# Shaping a nanobody against biotin carboxyl carrier protein

The surface covered by this nanobody is a patch of strands and loops, mixing acidic and hydrophobic side chains, on the biotin carboxyl carrier protein of bacterial acetyl-CoA carboxylase. All structures are computer models, and their effects on binding are predicted rather than measured.

Target: MADKKKETDVKKVRELVEMMKENDLVEIEIVDGENKILLKRPQPTQPVVNQVPMPAAPAAPQAPAPQAAAPAPAQAEAAPAQDEGLDEIIAPMVGTFYTAPSPDSDPYVKVGSKVDPDTVVCIVEAMKVMNEIKAETTGTIVEVLRKAGEAVEYGQPLFKVKPD

Starting nanobody: QVQLQESGGGLVQAGGSLRLSCATSTHSFSIKSMAWFRQAPGKEREFVAVLNTPNGRTDYANSVKNRFTISRDNAKNTVYLQMNSLKPEDTAVYYCAALTGNFWSIRPSRYGNWGQGTQVTVSS

Structure prediction before any mutation:
């Protein structure tokens, strides 16, 4: 009669995991007096993005000549040494920064783009509301300071602009 | 319309210090940048210092770096310029300026709100 040692706890955990998988549950928490079991799993259809990032995606297109950066060191033009200062477009609110109206769209602006006060340069999404951000100044975009999907705070710089 | 009033100018010996003040009348929450500019006789108005109101970031002209400090007292709606180690070439009319757009600039042409100026004279 020598069974039933600690393996019982492991078996129960395995049963819970199976139940989670079969029912597409993401989280189960069981509290039994002084014991607490919390199980969480990544969503099966939205895989763990960090974990299997697809380094593997030899989808070929991955061999873009991403060094395009190299050919884009065009300081847009002679950053005239006599100017010294650049303007910055700043975030008017807290939210999530996006450079384009949708993931598949071209960005509103990029390095070298000319802007005027009414030019939309990005979106800041706050509370499910997409807020178009206008440049409110005139000049040429020299640098994009934030990445799409990045959180931004009030007053945080978003773009550097060489004023006309 | 933002109204700005400078004070604190005067005559001082080289190596001395002055503290300029710029009080704002209203709408301080709409101001995104406060800056100091100066204009010597016969010259164009030049940048001295700027403060980004939302996040407190500052920048300075190279000619005043490490000698001048811009700061703000939100409770008094006042921006200060502490000027140390003054030199005769610092002699100018100092102007306070405010910017209400959601951008940050060191160029005078971007600022639409100006005070009347306060004279600073540094004798050698």
């Amino acid at each position: 009669m020598a069974d039933k040692k600690k393996e019982t706890d492991v078996k129960k955990v395995r049963e819970l995991v199976e139940m989670m998988k079969e029912n597409d549950l993401v989280e189960i928490e069981i509290v039994d007096g002084e014991n607490k079991i919390l199980l969480k799993r990544p969503q099966p259809t939205q895989p763990v993005v960090n974990q299997v990032p697809m380094p593997a995606a030899p989808a070929a297109p991955q061999a873009p000549a991403p060094q395009a950066a190299a050919p884009a060191p065009a300081q847009a033009e002679a950053a005239p040494a006599q100017d010294e200062g650049l303007d910055e477009i700043i975030a008017p609110m807290v939210g999530t920064f996006y450079t384009a109206p949708s993931p598949d769209s071209d960005p509103y602006v990029k390095v070298g783009s000319k802007v005027d006060p009414d030019t939309v340069v990005c979106i800041v999404e706050a509370m499910k509301v997409m807020n178009e951000i206008k440049a409110e100044t005139t000049g040429t975009i020299v640098e994009v300071l934030r990445k799409a999907g990045e959180a931004v705070e009030y007053g945080q710089p978003l773009f550097k602009v060489k004023p006309d | 319309q933002v109204q700005l009033q400078e004070s604190g100018g005067g005559l001082v010996q080289a190596g001395g210090s002055l503290r300029l003040s710029c009080a704002t009348s209203t709408h301080s929450f709409s101001i995104k940048s406060m800056a100091w500019f100066r204009q010597a006789p016969g010259k164009e108005r030049e940048f001295v210092a700027v403060l980004n109101t939302p996040n407190g970031r500052t920048d300075y002209a190279n000619s005043v770096k490490n000698r001048f400090t811009i700061s703000r007292d939100n409770a008094k709606n006042t921006v200060y310029l502490q000027m140390n180690s003054l030199k005769p070439e610092d002699t100018a009319v100092y102007y306070c300026a405010a910017l209400t757009g959601n951008f940050w600039s060191i160029r005078p042409s971007r600022y639409g709100n100006w005070g009347q100026g306060t004279q600073v004279t540094v004798s050698s």

Numbering runs sequentially along each chain, without an antibody scheme. Mutations are always in the binder, and the residues they contact belong to the target. Each variant is built on, and compared with, the running best.

## 1. W104Y

In CDR3, Trp104 rests against Glu88, and their backbones share a hydrogen bond. What does tyrosine do here?

Prediction: The variant outperforms the start in silico and becomes the running best. Both contacts persist, and the binder resettles, bringing its Phe103 against target Ile89. The smaller ring may let the loop sit more snugly.

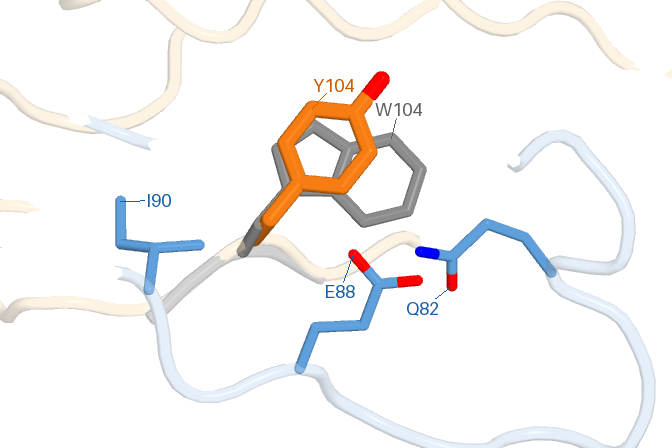
W104Y near target Gln82, Glu88 and Ile90, with the old side chain gray, the new one orange and the target blue. Each close-up shows one of several predicted models, with close polar atoms joined by dashes; the discussion ignores those that don't recur across predictions.

## 2. F103I

Phe103 of CDR3 lies against Glu88, Ile89, Glu136 and Thr137. How does isoleucine compare?

Prediction: Binding is predicted to be much tighter, and the mutation is kept. Ile103 trades Glu88 for Asp87 and retains the other partners. Its compact, beta-branched shape probably fits better and favors an extended backbone beside the target strand.

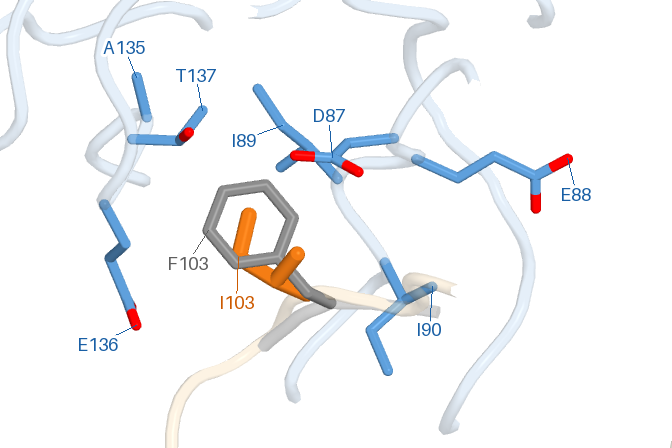
F103I among target Asp87, Ile89, Glu136 and Thr137.

## 3. P54I

Pro54 in CDR2 touches Tyr154 and Gly155. What follows from putting isoleucine there?

Prediction: The change is predicted to be very damaging and is dropped. Ile54 touches the same residues, so contacts do not explain the loss. Proline's rigid ring may hold the loop in shape.

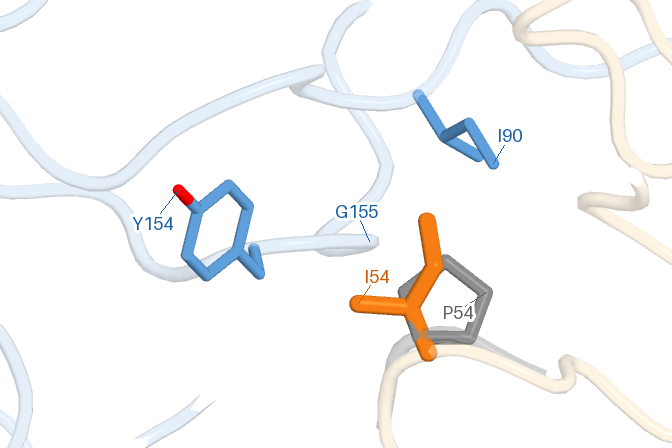
P54I beside target Tyr154 and Gly155.

## 4. D59M

Asp59 of CDR2 has no consistent partner on the target. How does methionine fare?

Prediction: It underperforms badly in silico and is discarded. Met59 reaches Pro80, outside the main patch, and the binder moves. The added contact may come at the expense of the overall fit.

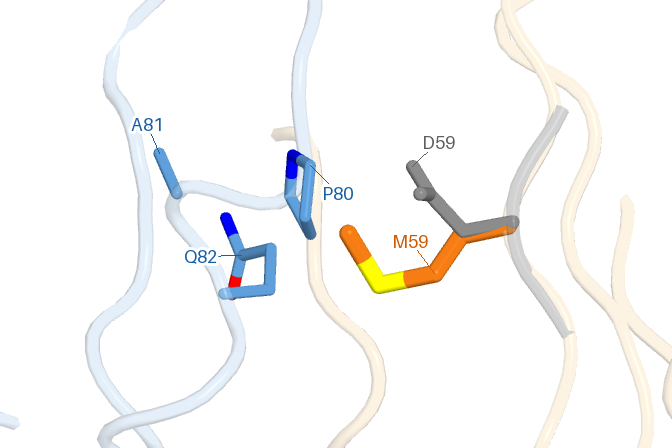
D59M near target Pro80, Ala81 and Gln82.

## 5. P54F, R107S and R110G

Pro54 touches Tyr154 and Gly155. In CDR3, Arg107 leans on Pro163, while Arg110 forms a salt bridge with Asp87 and a hydrogen bond with Thr137. What happens when all three change?

Prediction: The combination is predicted to be severely harmful and is rejected. No reliable binding arrangement emerges. Losing the proline or the positive charges facing an acidic surface could matter, but the effects cannot be separated.

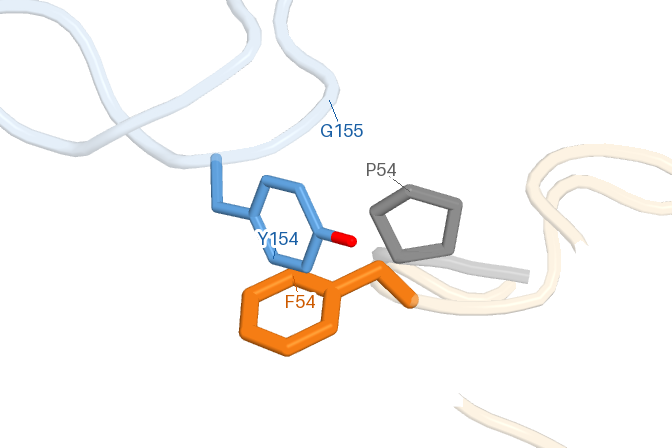
P54F near target Tyr154 and Gly155, with the variant overlaid on the earlier complex.

## 6. G101K

Gly101 of CDR3 only grazes Glu136. What does lysine do in its place?

Prediction: Lysine is predicted to be advantageous and joins the running best. It lies against Glu136, while binder Arg110 gains contact with Pro163 and binder Lys32 leaves Tyr154. Added contact and opposite charges plausibly help, although no salt bridge appears.

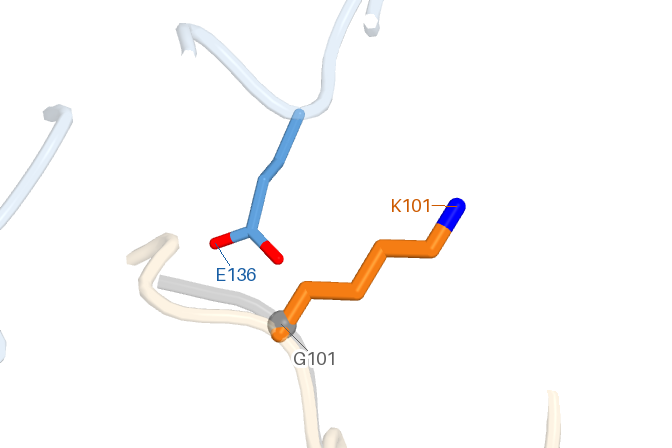
G101K beside target Glu136.

## 7. N102G

Asn102 in CDR3 makes backbone hydrogen bonds to Ile90 and Glu136. Its side chain also bonds to Glu136, and it rests on Pro92. How does glycine compare?

Prediction: The variant is predicted to bind far more weakly, so asparagine stays. The backbone bonds survive, but the side-chain bond and Pro92 contact vanish. Those losses, plus glycine's flexibility, probably loosen the loop.

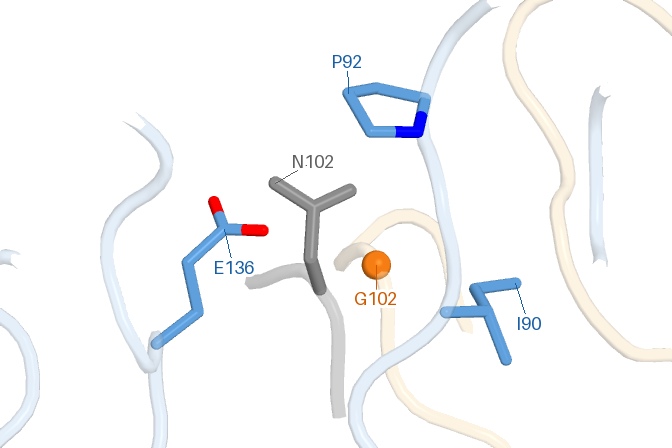
N102G near target Ile90, Pro92 and Glu136.

## 8. Y104W

Tyr104 lies against Glu88 and bonds to its backbone. With its neighbors now changed, how does tryptophan fare?

Prediction: Tryptophan underperforms in silico, and tyrosine remains. The Glu88 contacts hold, but binder Ile103 loses Ile89, and binder Arg110 no longer rests on Asp87 or Pro163. The larger ring seems to displace the loop.

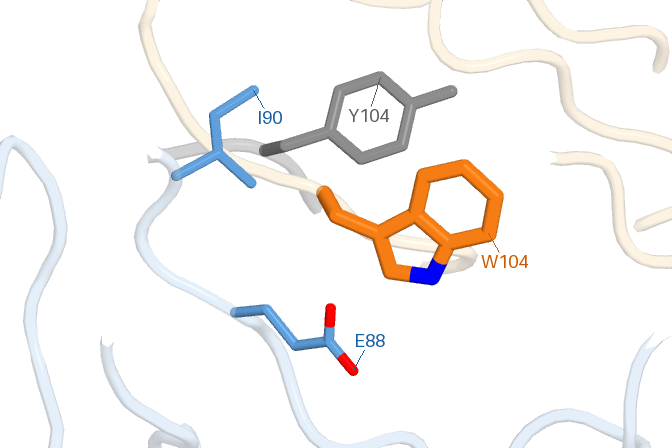
Y104W beside target Glu88 and Ile90.

## 9. R57M, I103L and R107V

Arg57 in CDR2 forms a salt bridge with Glu88. Ile103 touches Asp87, Ile89, Glu136 and Thr137, and Arg107 touches Pro163. What do these replacements do together?

Prediction: They are predicted to be highly damaging and are dropped. Met57 exchanges the salt bridge for contact with Pro157, Leu103 keeps only Ile89 and Thr137, and Val107 merely brushes the surface. Lost charge and poorer packing may both contribute.

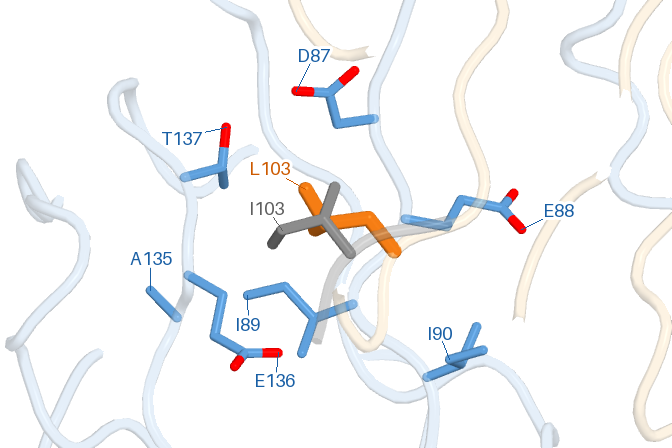
I103L among target Asp87, Ile89, Glu136 and Thr137.

## 10. I103M

Ile103 nestles among Asp87, Ile89, Glu136 and Thr137. What is the effect of methionine?

Prediction: Weaker binding is predicted, so isoleucine stays. Met103 retains only Asp87 and Thr137. A flexible, unbranched chain apparently fills this space less well.

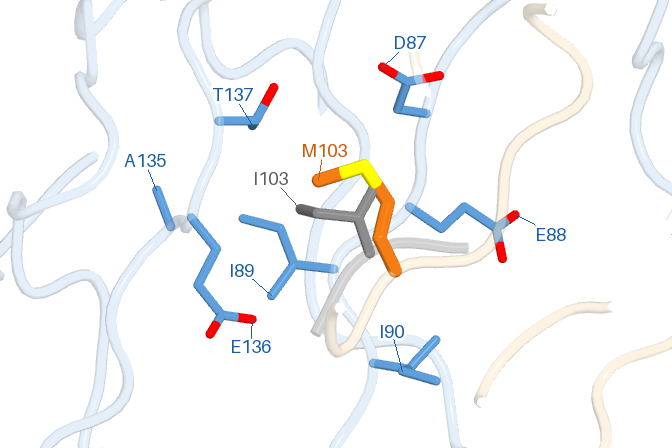
I103M among target Asp87, Ile89, Glu136 and Thr137.

## 11. F29L, Y104S and R107F

Phe29 in CDR1 skims Tyr154, Tyr104 rests on and bonds to Glu88, and Arg107 meets Pro163. How does this trio of mutations fare?

Prediction: It underperforms by a wide margin in silico and is set aside. Leu29 still skims Tyr154, Ser104 keeps only the backbone bond, and Phe107 spreads over Gly85, Leu86 and Pro163. Those added contacts may fail to offset the lost tyrosine ring or arginine charge.

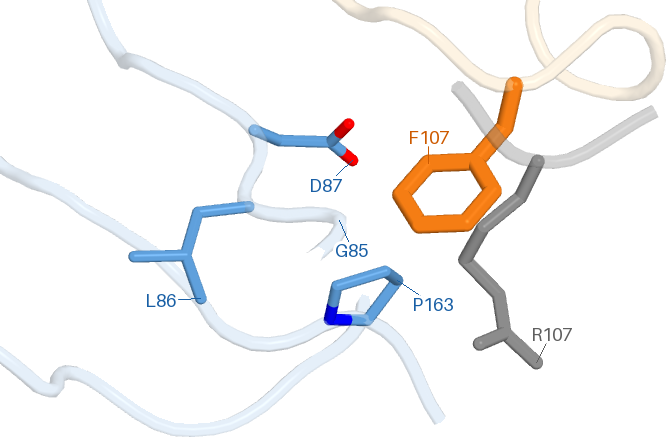
R107F near target Gly85, Leu86, Asp87 and Pro163.

## 12. S105D

Ser105 of CDR3 forms a hydrogen bond with Asp87. What happens with aspartate?

Prediction: This mutation is predicted to be very harmful and is rejected. The model finds no dependable placement for the binder. Repulsion between neighboring carboxylates is the likely cause.

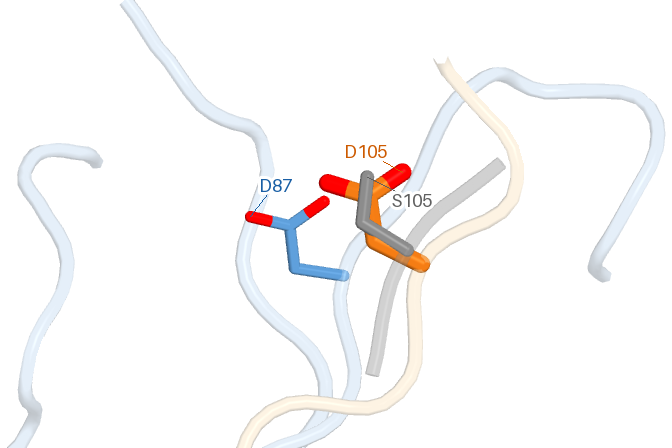
S105D beside target Asp87.

## 13. N52Q, R57K and R110L

Asn52 of CDR2 bonds to the Gly155 backbone. Arg57 forms a salt bridge with Glu88, and Arg110 forms one with Asp87 while touching Pro163. What is the combined effect?

Prediction: The variant is predicted to bind more tightly and becomes the running best. Gln52 and Lys57 have no lasting partners, and Leu110 only brushes the target, but the binder repositions. Its Phe29 backbone bonds to Tyr154, its Lys32 meets Ile90 and Tyr154, its Tyr104 ring finds new partners, and its Arg107 takes over the Asp87 salt bridge. This rearrangement may explain the gain, though no single mutation can be credited.

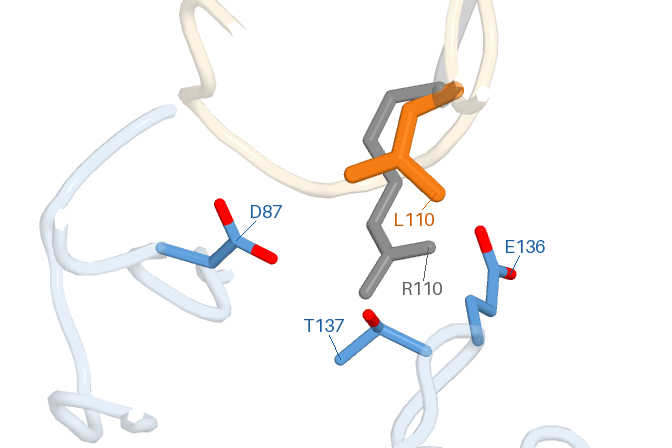
R110L near target Asp87, Glu136 and Thr137.

## 14. F29K

Phe29 now bonds to Tyr154 through its own backbone. How does lysine compare?

Prediction: Much weaker binding is predicted, and phenylalanine stays. Lys29 only grazes Tyr154, and binder Lys32 and Tyr104 both lose Ile90. An aromatic ring may be needed to position CDR1.

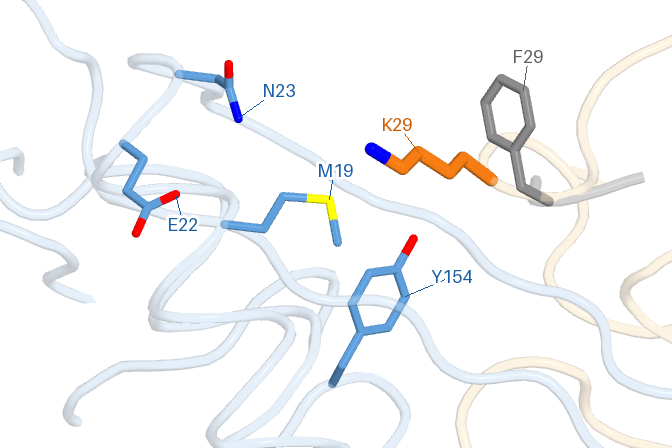
F29K near target Met19, Glu22, Asn23 and Tyr154.

## 15. Y104F

Tyr104 keeps its backbone bond to Glu88, but now lies against Ile90, Gly155 and Pro157, with its hydroxyl bonding to the Gly155 backbone. What does removing that hydroxyl do?

Prediction: The change is predicted to be strongly damaging and is discarded. Phe104 retains the backbone bond but lies against Gln82 and Glu88 instead. The hydroxyl probably anchors the ring beside Ile90.

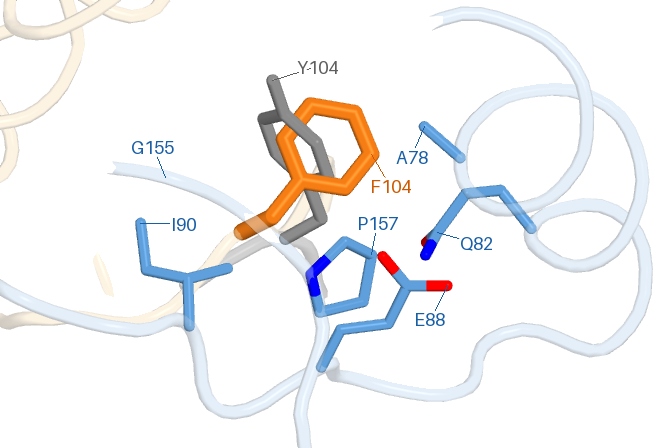
Y104F near target Gln82, Glu88, Ile90, Gly155 and Pro157.

## 16. Y104S

Tyr104 spans from Glu88 to Ile90, Gly155 and Pro157. How does serine, with a hydroxyl but no ring, fare on its own?

Prediction: Serine falls far short in silico, so tyrosine remains. Ser104 keeps the Glu88 backbone bond and adds a bond to Gln82, but loses the other partners. It is presumably too short to cover Ile90 or reach Gly155.

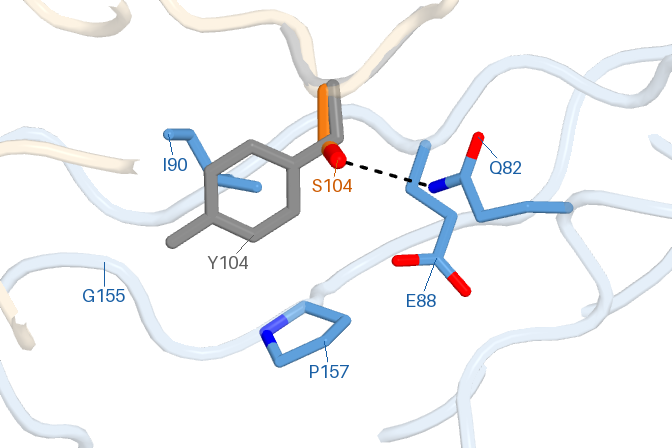
Y104S near target Gln82, Glu88, Ile90, Gly155 and Pro157.

## 17. S105G

Ser105 still bonds to Asp87. What is the effect of glycine?

Prediction: Glycine is predicted to be tolerated, with about the same result, and the running best stands. Gly105 only skims Asp87, and binder Phe29 loses its bond to Tyr154. Neither bond seems essential, which suggests that aspartate's problem is its charge.

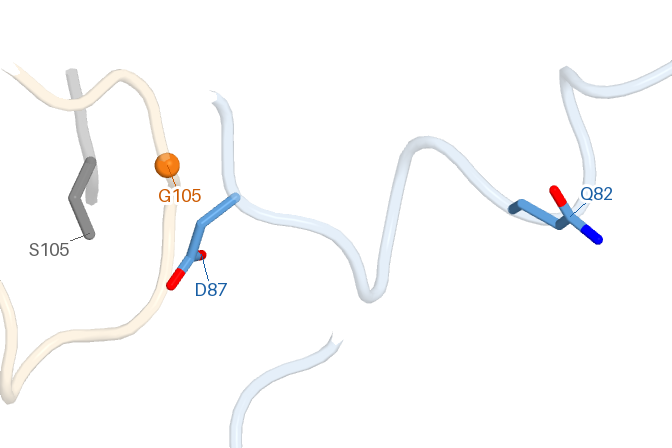
S105G near target Gln82 and Asp87.

## 18. F29Y

The backbone of Phe29 bonds to Tyr154. What does adding a hydroxyl to its ring do?

Prediction: The swap is predicted to be harmless but no real gain, so it is not adopted. Tyr29 keeps the backbone bond. Either ring seems able to support CDR1.

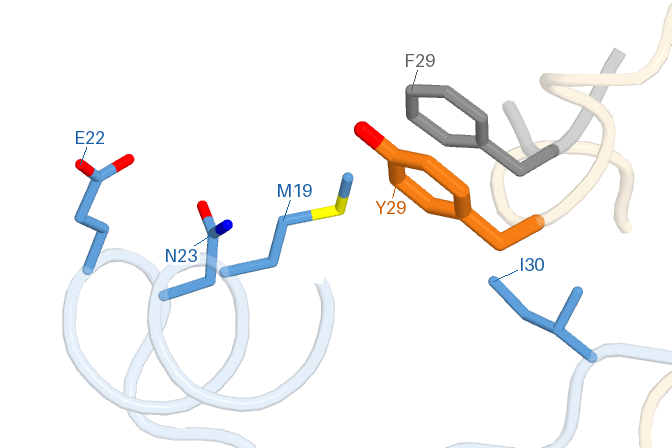
F29Y near target Met19, Glu22, Asn23 and Ile30.

## The best design

Variant 13 is the overall best, carrying N52Q, R57K, G101K, F103I, Y104Y's parent mutation W104Y and R110L. Its interface is modelled with confidence, and it is predicted to bind far more tightly than the start.

Final nanobody: QVQLQESGGGLVQAGGSLRLSCATSTHSFSIKSMAWFRQAPGKEREFVAVLQTPNGKTDYANSVKNRFTISRDNAKNTVYLQMNSLKPEDTAVYYCAALTKNIYSIRPSLYGNWGQGTQVTVSS

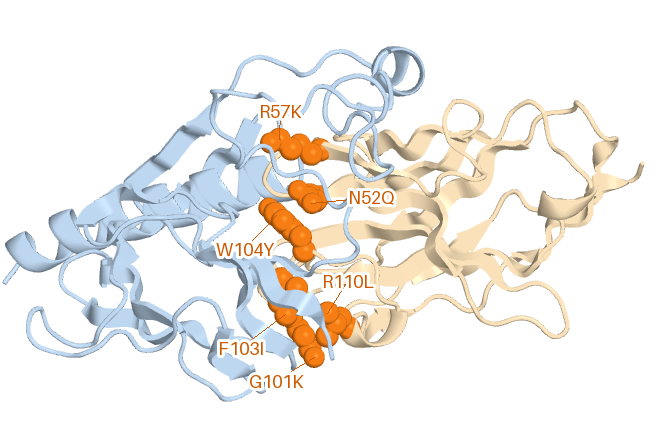
The final complex, with the target pale blue, the binder pale orange and the mutated side chains as orange spheres.

## What this target wants

The predictions favor a CDR3 whose backbone pairs with target Glu88 and Ile90. Along that loop, they favor binder Lys101 against target Glu136, Asn102 by Pro92, a compact Ile103 beside Thr137, and Tyr104, whose ring covers Ile90 and Pro157 while its hydroxyl reaches Gly155. Binder position 105 accepts small, neutral serine or glycine, and binder Arg107 supplies a positive partner for target Asp87. Around target Tyr154, the models favor binder Pro54 and an aromatic residue at 29, with binder Lys32 adding contact.

The predictions disfavor negative charge at binder position 105, glycine at 102, phenylalanine or methionine at 103, and any tested replacement for Tyr104. They also disfavor isoleucine at 54, lysine at 29 and methionine at 59, where a new peripheral contact accompanies a poorer design.